Mutating a minibinder against a PemK/MazF family toxin

The starting design was a 65-residue minibinder, modelled against a bacterial toxin of the PemK/MazF family, part of a type II toxin-antitoxin system.

Target sequence: MHSGEIVLVDLVQSDGKTKRRPALLLRQMPPFNDWLLCGVSTQLHQEVAGFDIPLSSGQAYFKETGLLKDSIIRLGFLAVLPSRQIIGKIGTVPSEVISLALERLSLHLKP

Starting design: GYRFEYEVEKVFDKEDGEIVYKIILDVYDEETGEFIQRSPAYDSEEENIEIGKEALKEFVLDQLN

Predicted complex (target, then binder):
């Protein structure tokens, strides 16, 4: 498992129900190396412009993501999960995308 | 409804030096027999293959909506 992988995980939604969905692996967290990850969603209307990152099917790297339709990386939809809860990998984003995600999160956390 | 066909291939991942089970799902229209969608290749560990098949099916069906 590496930063920039798109994986399937069970995430708890705002209604309290768990849904299996794609997520982007961001970084391992001390002390147990659990994964910080964020949800990936097809609900394009939820995009926060300038914060969330669109993944368009028209982009050259879209095939490598494993996603099947236009999506957004929801940087505010965060979880920290142990590796055993990450069910498997469907794809990756380019290093530029993971760098952008980490930069935006860092800036948001340190206003 | 849908008809689901799985393929599972055991592969040595040279980059990570690990054995990986790649799962691919093809989805067909049950009534017409037409091919609808192929999943991404899903990388699973051996003990998770059956859970991985179910996760991959749920993912593909969710994306078809």
């Amino acid at each position: 498992m590496h930063s920039g992988e798109i994986v399937l995980v069970d995430l708890v939604q705002s209604d309290g129900k768990t849904k299996r969905r794609p997520a982007l692996l961001l970084r391992q967290m001390p002390p147990f190396n659990d994964w910080l990850l964020c949800g990936v969603s097809t609900q394009l209307h939820q995009e926060v412009a300038g914060f969330d990152i669109p993944l368009s099917s028209g982009q050259a790297y879209f095939k490598e993501t494993g996603l099947l339709k236009d999506s957004i990386i929801r940087l505010g939809f965060l979880a920290v999960l142990p590796s055993r809860q990450i069910i498997g990998k469907i794809g990756t984003v380019p290093s530029e995308v993971i760098s952008l995600a980490l930069e935006r999160l860092s800036l948001h956390l340190k206003p | 409804g849908y008809r689901f066909e799985y393929e599972v291939e055991k592969v040595f991942d040279k980059e990570d030096g690990e054995i990986v089970y790649k799962i691919i799902l093809d989805v067909y229209d049950e009534e017409t027999g037409e091919f609808i969608q192929r999943s991404p290749a899903y990388d699973s560990e051996e003990e998770n293959i059956e859970i991985g098949k179910e996760a991959l099916k749920e993912f593909v069906l969710d994306q078809l909506n």

The binder's fourth strand ran alongside the target's strand at I87 to I90, while its helix lay across the target's L8, R20, P22 and the loop around L68. Each variant was made from the working design, the best so far, and compared with it. All the structures here, and all the gains, losses and ties, are computational estimates rather than measurements.

The first variant was E54->H + F59->L + V60->L + Q63->M, all in the binder's helix. E54 had grazed the target's R20, and F59 had nestled among L8, P22, L67, L68 and I90. V60 and Q63 had touched L68, with Q63 also hydrogen bonding to its backbone. Predicted binding was far lower, and no reliable complex emerged. Losing the aromatic ring or the hydrogen bond could have mattered, but the mutations could not be judged separately.

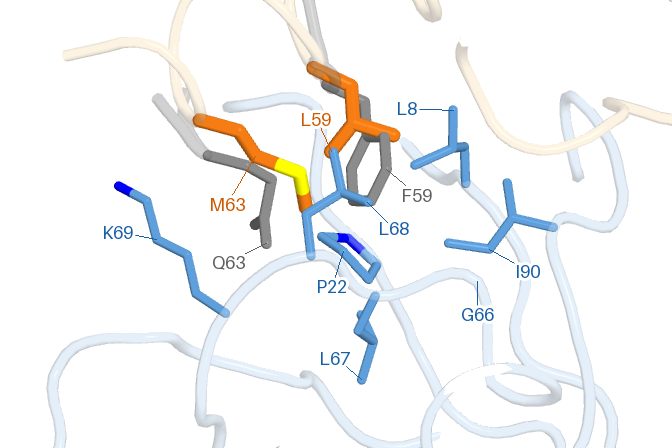
F59->L and Q63->M are shown near the target's L8, P22, L68 and I90, with old side chains gray, new ones orange and target residues blue. Only one of the repeated predictions is pictured each time, with dashes for its possible hydrogen bonds; the text counts only contacts that most of the models share.

N48->G removed a helix side chain that had only brushed the target's I87. This was probably a worse binder. G48 made no lasting contact, and the distant hydrogen bonds from the binder's Q63 and N65 disappeared. Glycine tends to destabilize helices, which may explain an effect so far away.

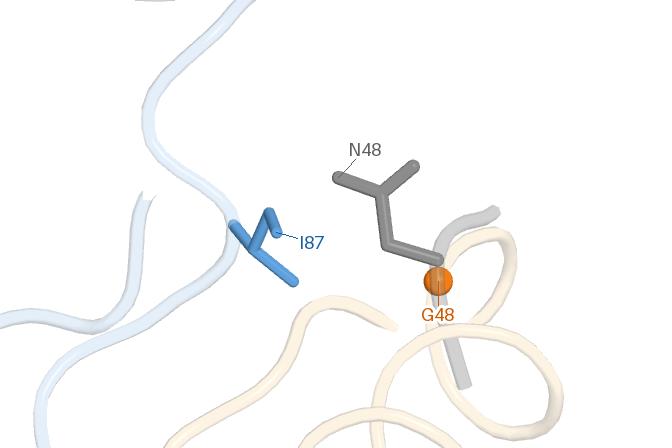
N48->G is shown with the target's I87.

Q63->W put a large aromatic in place of the glutamine bonded to the backbone of the target's L68. The predicted strength of binding shrank sharply, leaving no dependable pose. Tryptophan probably could not reproduce that bond and may have crowded the loop.

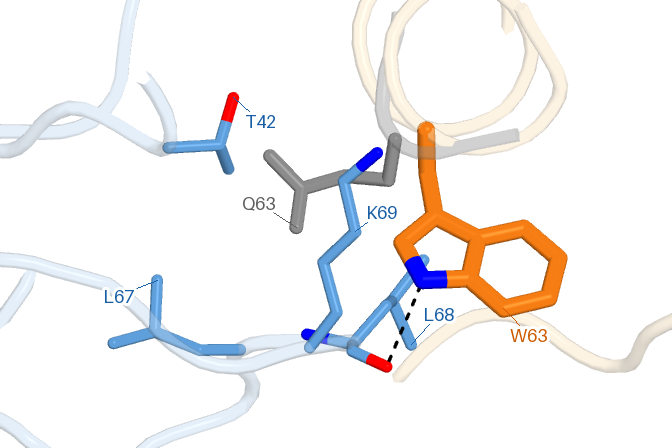
Q63->W is shown with the target's T42, L67, L68 and K69.

D43->G altered a strand residue whose backbone had paired with that of the target's K89. It underperformed the working design in the prediction. The pairing survived, but the binder's V60 lost touch with L68 and Q63 lost its hydrogen bond there. Even a residue that binds through its backbone may need a side chain to keep its strand steady.

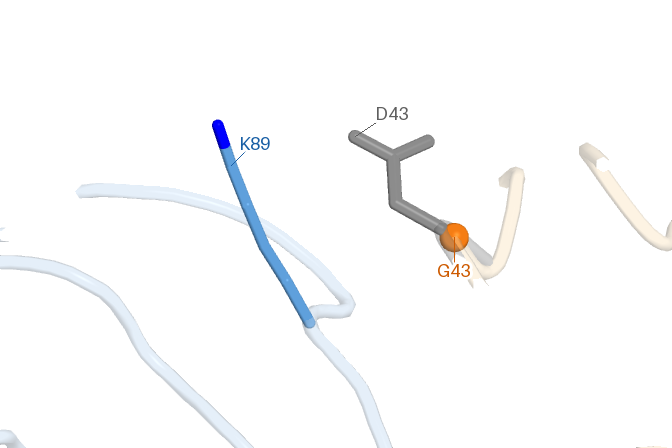
D43->G is shown with the target's K89.

F59->S exchanged the ring lying among the target's L8, P22, L67, L68 and I90 for a small polar group. The computed verdict was far worse, and the binder could not be placed with confidence. Serine presumably left this hydrophobic hollow unfilled.

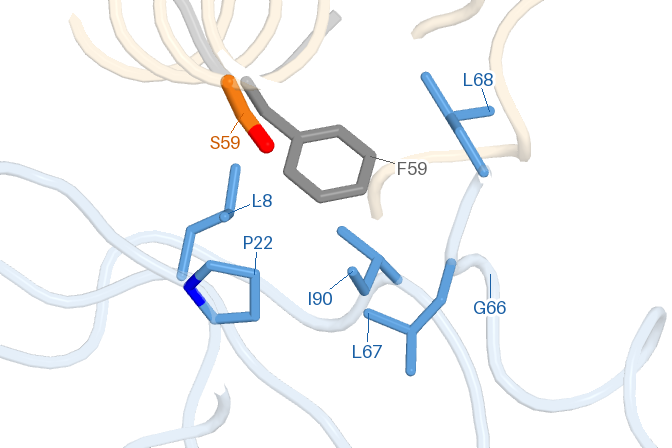
F59->S is shown among the target's L8, P22, L67, L68 and I90.

Y42->W enlarged a strand residue that had touched the target's L8, I87, G88 and I90 and hydrogen bonded to the backbone of I87 and G88. Modelled binding was lower. W42 kept L8, I87 and G88 but lost I90 and the hydrogen bonds. The binder gained contacts at I87 and K89, while V60's contact and Q63's bond with L68 vanished, suggesting that the bulkier ring had shifted it.

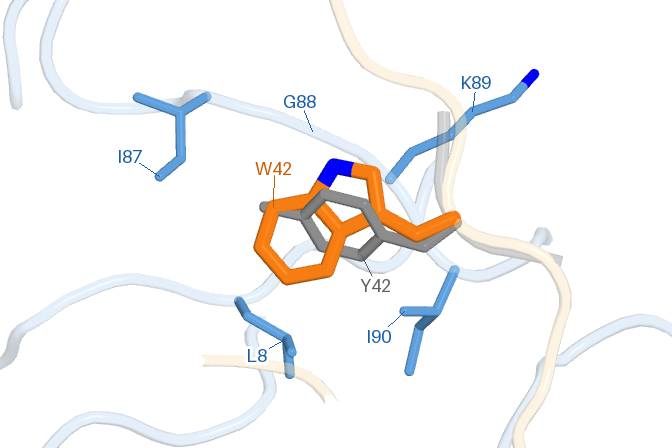
Y42->W is shown with the target's L8 and I87 to I90.

Next came P40->K + A55->D + E58->D + F59->Y. P40 had rested on the target's G66 and I90, A55 on R20, and F59 in the hydrophobic hollow, while E58 had formed a salt bridge to R20. The result was likely a poorer binder. D55 bridged to R20, but the shorter D58 hardly reached it, K40 only skimmed I90, and Y59 missed L67. The binder's Y42 also lost L8 and I87. These losses may together have outweighed the new bridge.

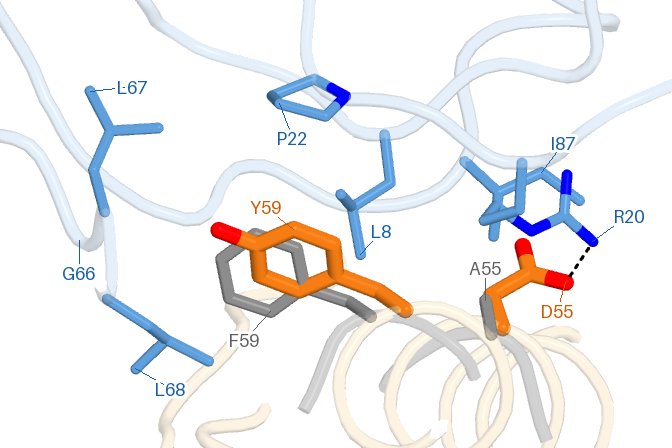
F59->Y and A55->D are shown with target residues including L8, R20, P22 and L68.

Q37->E placed a negative charge on a strand residue lying against the target's L68. The predicted strength of binding stayed about the same. E37 kept the contact, probably because glutamate closely resembles glutamine in length and shape.

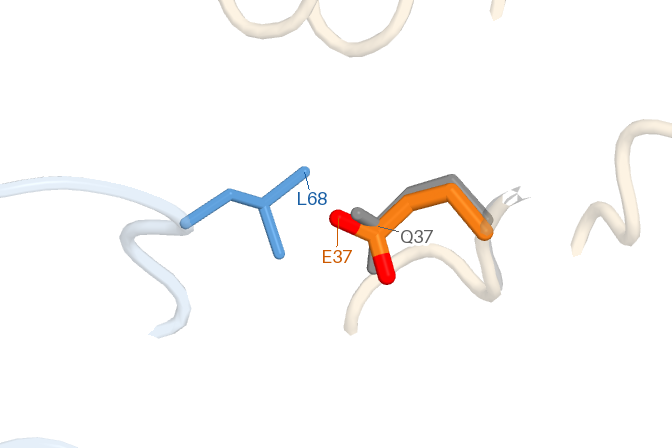
Q37->E is shown with the target's L68.

F59->M offered the hollow around the target's L8, P22 and L68 a flexible hydrophobic chain instead of a ring. It fell far short of the working design in the prediction and yielded no trustworthy arrangement. Hydrophobicity alone was apparently insufficient, and the site seemed to need phenylalanine's broad, rigid shape.

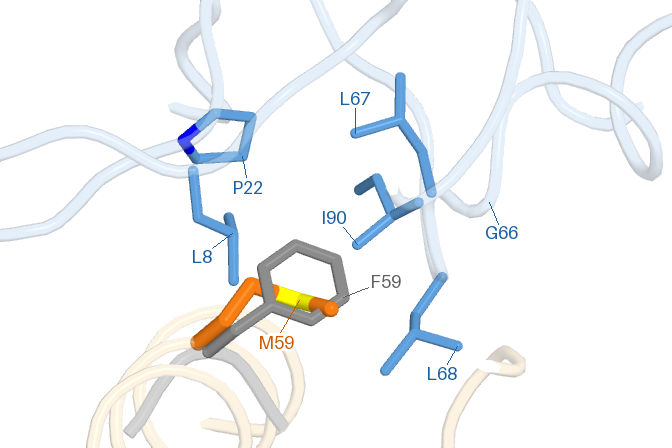
F59->M is shown among the target's L8, P22, L67, L68 and I90.

V60->E introduced a charge where valine had leaned on the target's L68. The computed call was much worse, with no convincing bound structure. A carboxylate here would probably lose water against the leucine without gaining a polar partner.

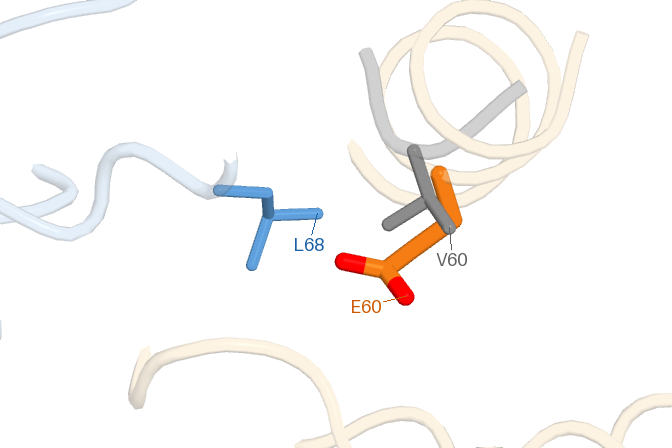
V60->E is shown with the target's L68.

Q37->R gave another neighbor of the target's L68 a longer, positive side chain. Binding was predicted to be lower. R37 scarcely touched L68, and a new contact between the binder's I51 and the target's I87 did not compensate. Since glutamate had been tolerated, arginine's size or the sign of its charge was the likely problem.

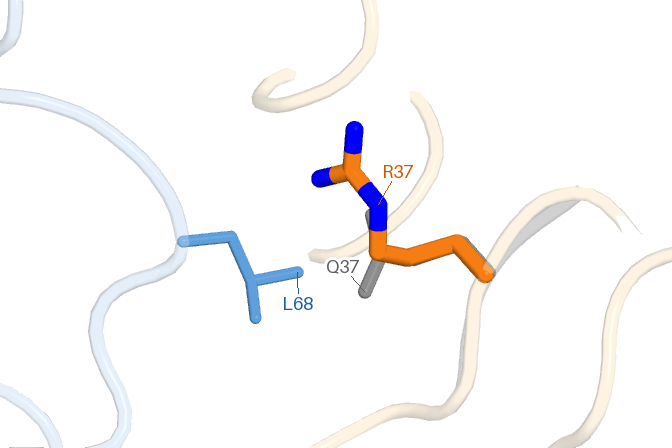
Q37->R is shown with the target's L68.

The next variant was P40->S + Y42->N + F59->A + N65->K. P40, Y42 and F59 had all converged on the target's I90, with the two rings also covering L8, and N65's backbone had hydrogen bonded to K69. This was probably a far worse binder, and the modelling settled on no clear pose. Much of the nonpolar surface had gone at once, a plausible cause that could not be pinned on one mutation.

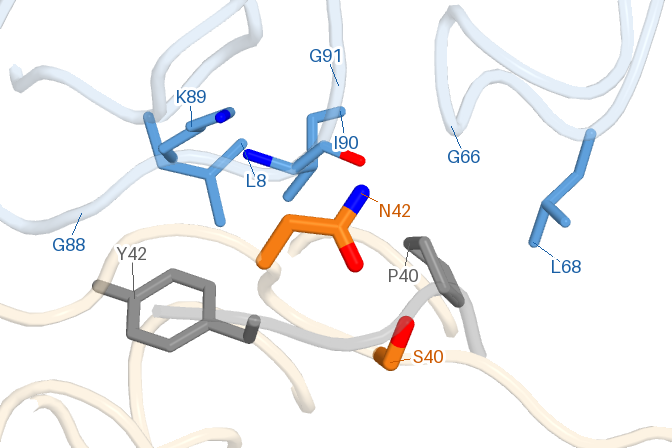
Y42->N and P40->S are shown near the target's L8, G66, G88 and I90, with the variant superimposed on the earlier design's pose.

In F12->Y + N48->I + A55->D + F59->Y, the old residues ranged from F12, with no stable target contact, through N48 at the edge of I87 and A55 against R20, to F59 in the hollow. Expected binding weakened. Y12 and I48 changed little locally, and D55 touched I87 and formed a salt bridge to R20. Y59 again missed L67, while the binder's V60 lost L68 and Y42 lost I87. The added hydroxyl at 59 may have fitted poorly, though it was never tested alone.

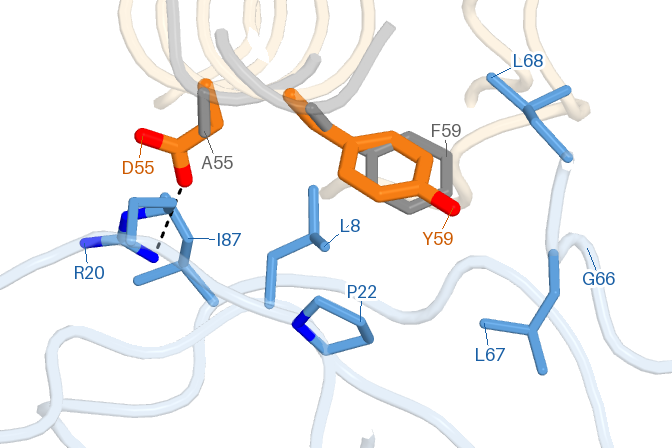
F59->Y and A55->D are shown with target residues including R20, L67, L68 and I87.

Q37->D + Y42->Q + A55->D + E58->W changed Q37 beside the target's L68, Y42 against L8 and the target's strand, and both A55 and E58 at R20. It was predicted to underperform the working design by a wide margin. D55 bridged to R20, but D37 and W58 had no persistent contacts, Q42 retained only G88 and I90, and the hydrogen bonds from the binder's Q63 and N65 were gone. The damage was probably cumulative.

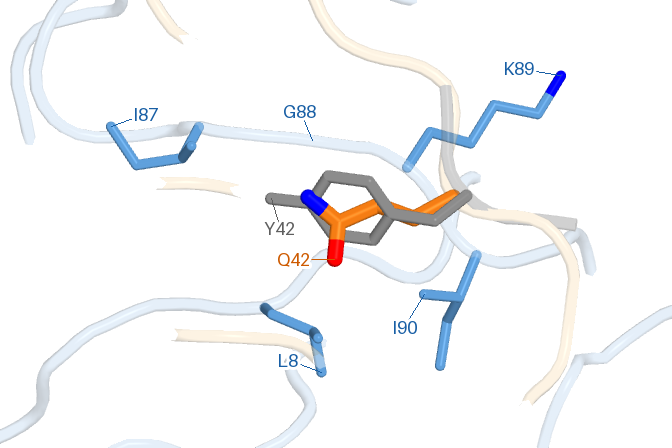
Y42->Q is shown with the target's L8 and I87 to I90.

E58->R reversed the charge of the residue salt-bridged to the target's R20. The prediction came out far worse, without a credible docked position. An attraction had presumably become a repulsion between arginines.

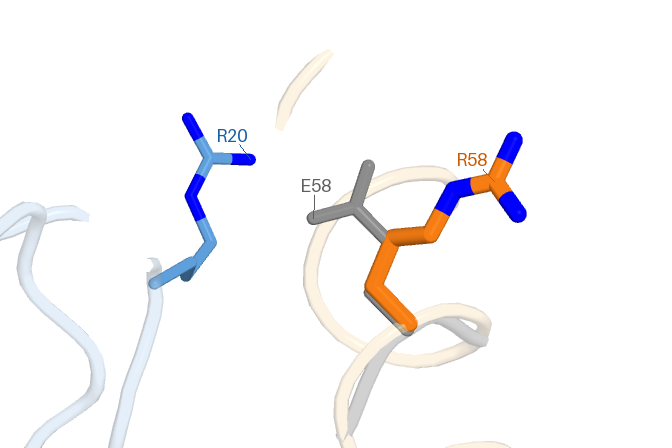
E58->R is shown with the target's R20.

A55->D, this time alone, added an acid where alanine had touched the target's R20. Predicted binding was higher, and this became the working design. D55 kept the contact and added a salt bridge, the likely source of the gain. The strand also readjusted: the binder's Y42 lost its hydrogen bonds and its contact with I87, Y42 and D43 settled against K89, and S44 bonded to the backbone of I87. A helpful mutation had evidently been masked in the earlier combinations.

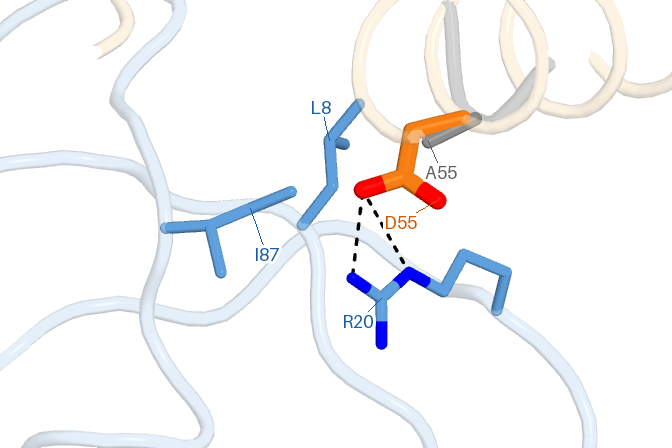
A55->D is shown with the target's L8, R20 and I87.

On that background came E15->R + Y42->L + D43->Y + L64->I. E15 and L64 had made no regular target contact, Y42 had touched L8 and G88 to I90, and D43 had paired with K89 and rested against it. This was probably a better binder, and all four mutations were carried forward. R15 lay against the target's H2 and hydrogen bonded to it, L42 covered the same residues as the tyrosine, Y43 kept the backbone pairing, and I64 stayed clear of the target. The binder's E58 was seen bridging to R20, while D55 now sat near the target's like-charged D10. The reach to H2 may have helped, but credit belonged to the set.

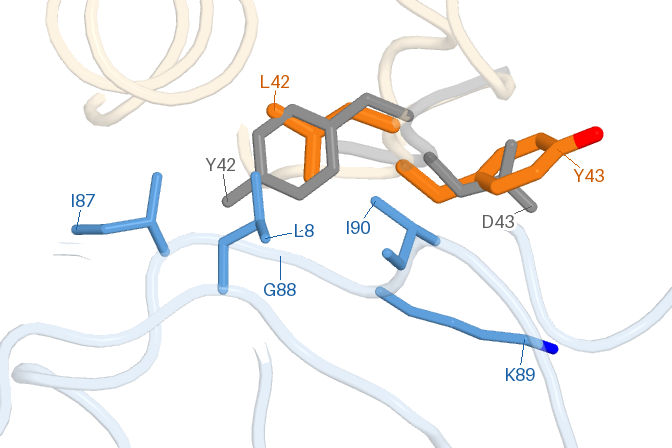
Y42->L and D43->Y are shown with the target's L8 and I87 to I90.

R15->D replaced the loop arginine bonded to the target's H2 with a short acid. The modelled strength of binding fell. D15, like the original glutamate, found no consistent partner, which suggested that arginine's long reach and hydrogen bond donors were useful here.

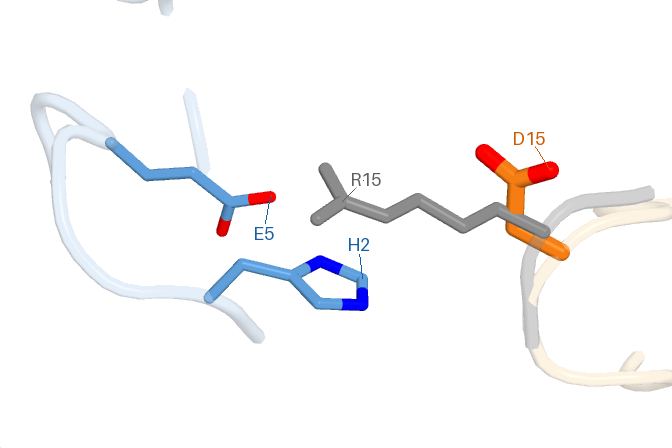
R15->D is shown with the target's H2 and E5.

D55->A restored alanine in place of the aspartate that bridged to the target's R20 and lay near its D10. It outperformed the working design in the prediction and replaced it. A55 touched R20 and I87, and the binder's E58 kept its salt bridge despite losing some packing against R20. Aspartate had helped earlier, but with D10 now close, repulsion may have outweighed its benefit. A mutation can be worth retesting after its surroundings change.

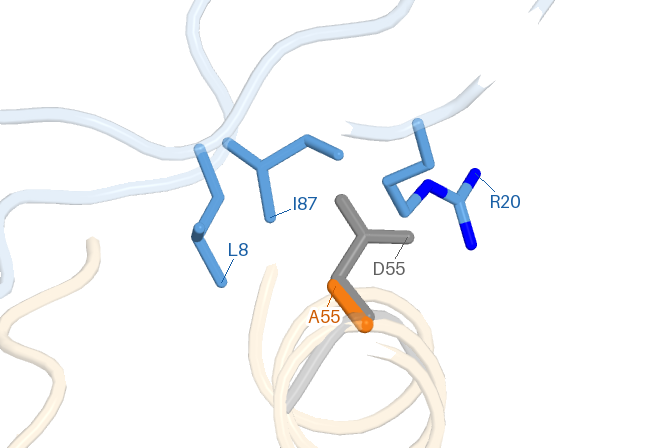
D55->A is shown with the target's L8, R20 and I87.

That last variant was the best overall, predicted to bind far better than the start, with a confidently modelled interface. It differed from the start by E15->R + Y42->L + D43->Y + L64->I.

Final design: GYRFEYEVEKVFDKRDGEIVYKIILDVYDEETGEFIQRSPALYSEEENIEIGKEALKEFVLDQIN

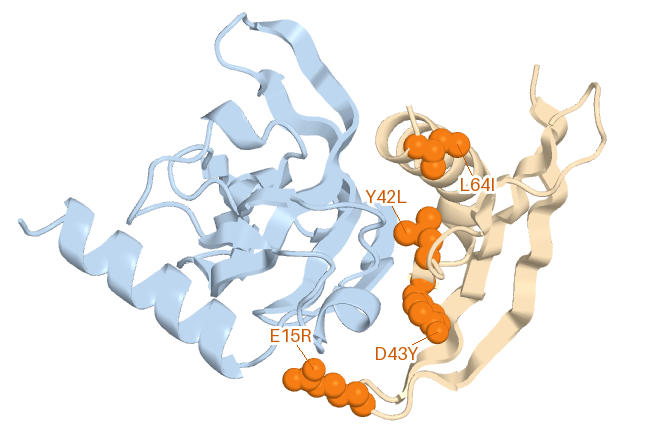
The final complex is shown with the target pale blue, the binder pale orange and the side chains that differ from the start as orange spheres.

For this target, the predictions favored phenylalanine at binder position 59, filling the hollow formed by the target's L8, P22, L67, L68 and I90. Serine and methionine there were very costly, and every combination that changed it lost ground. Around the target's L68, they favored valine at 60, glutamine at 63 for its bond to the target's backbone, and glutamine or glutamate at 37. Along the target's strand, they favored tyrosine or leucine at 42 and backbone pairing between 43 and K89.

Among the polar contacts, the predictions favored glutamate at binder position 58 facing the target's R20 and arginine at 15 reaching H2, while D62 kept its bridge to K19. Position 55 depended on context, with alanine preferred once an aspartate there lay near the target's D10. The predictions argued against glycine at 43 or 48, tryptophan at 42 or 63, acids at 15 or 60, and arginine at 37 or 58.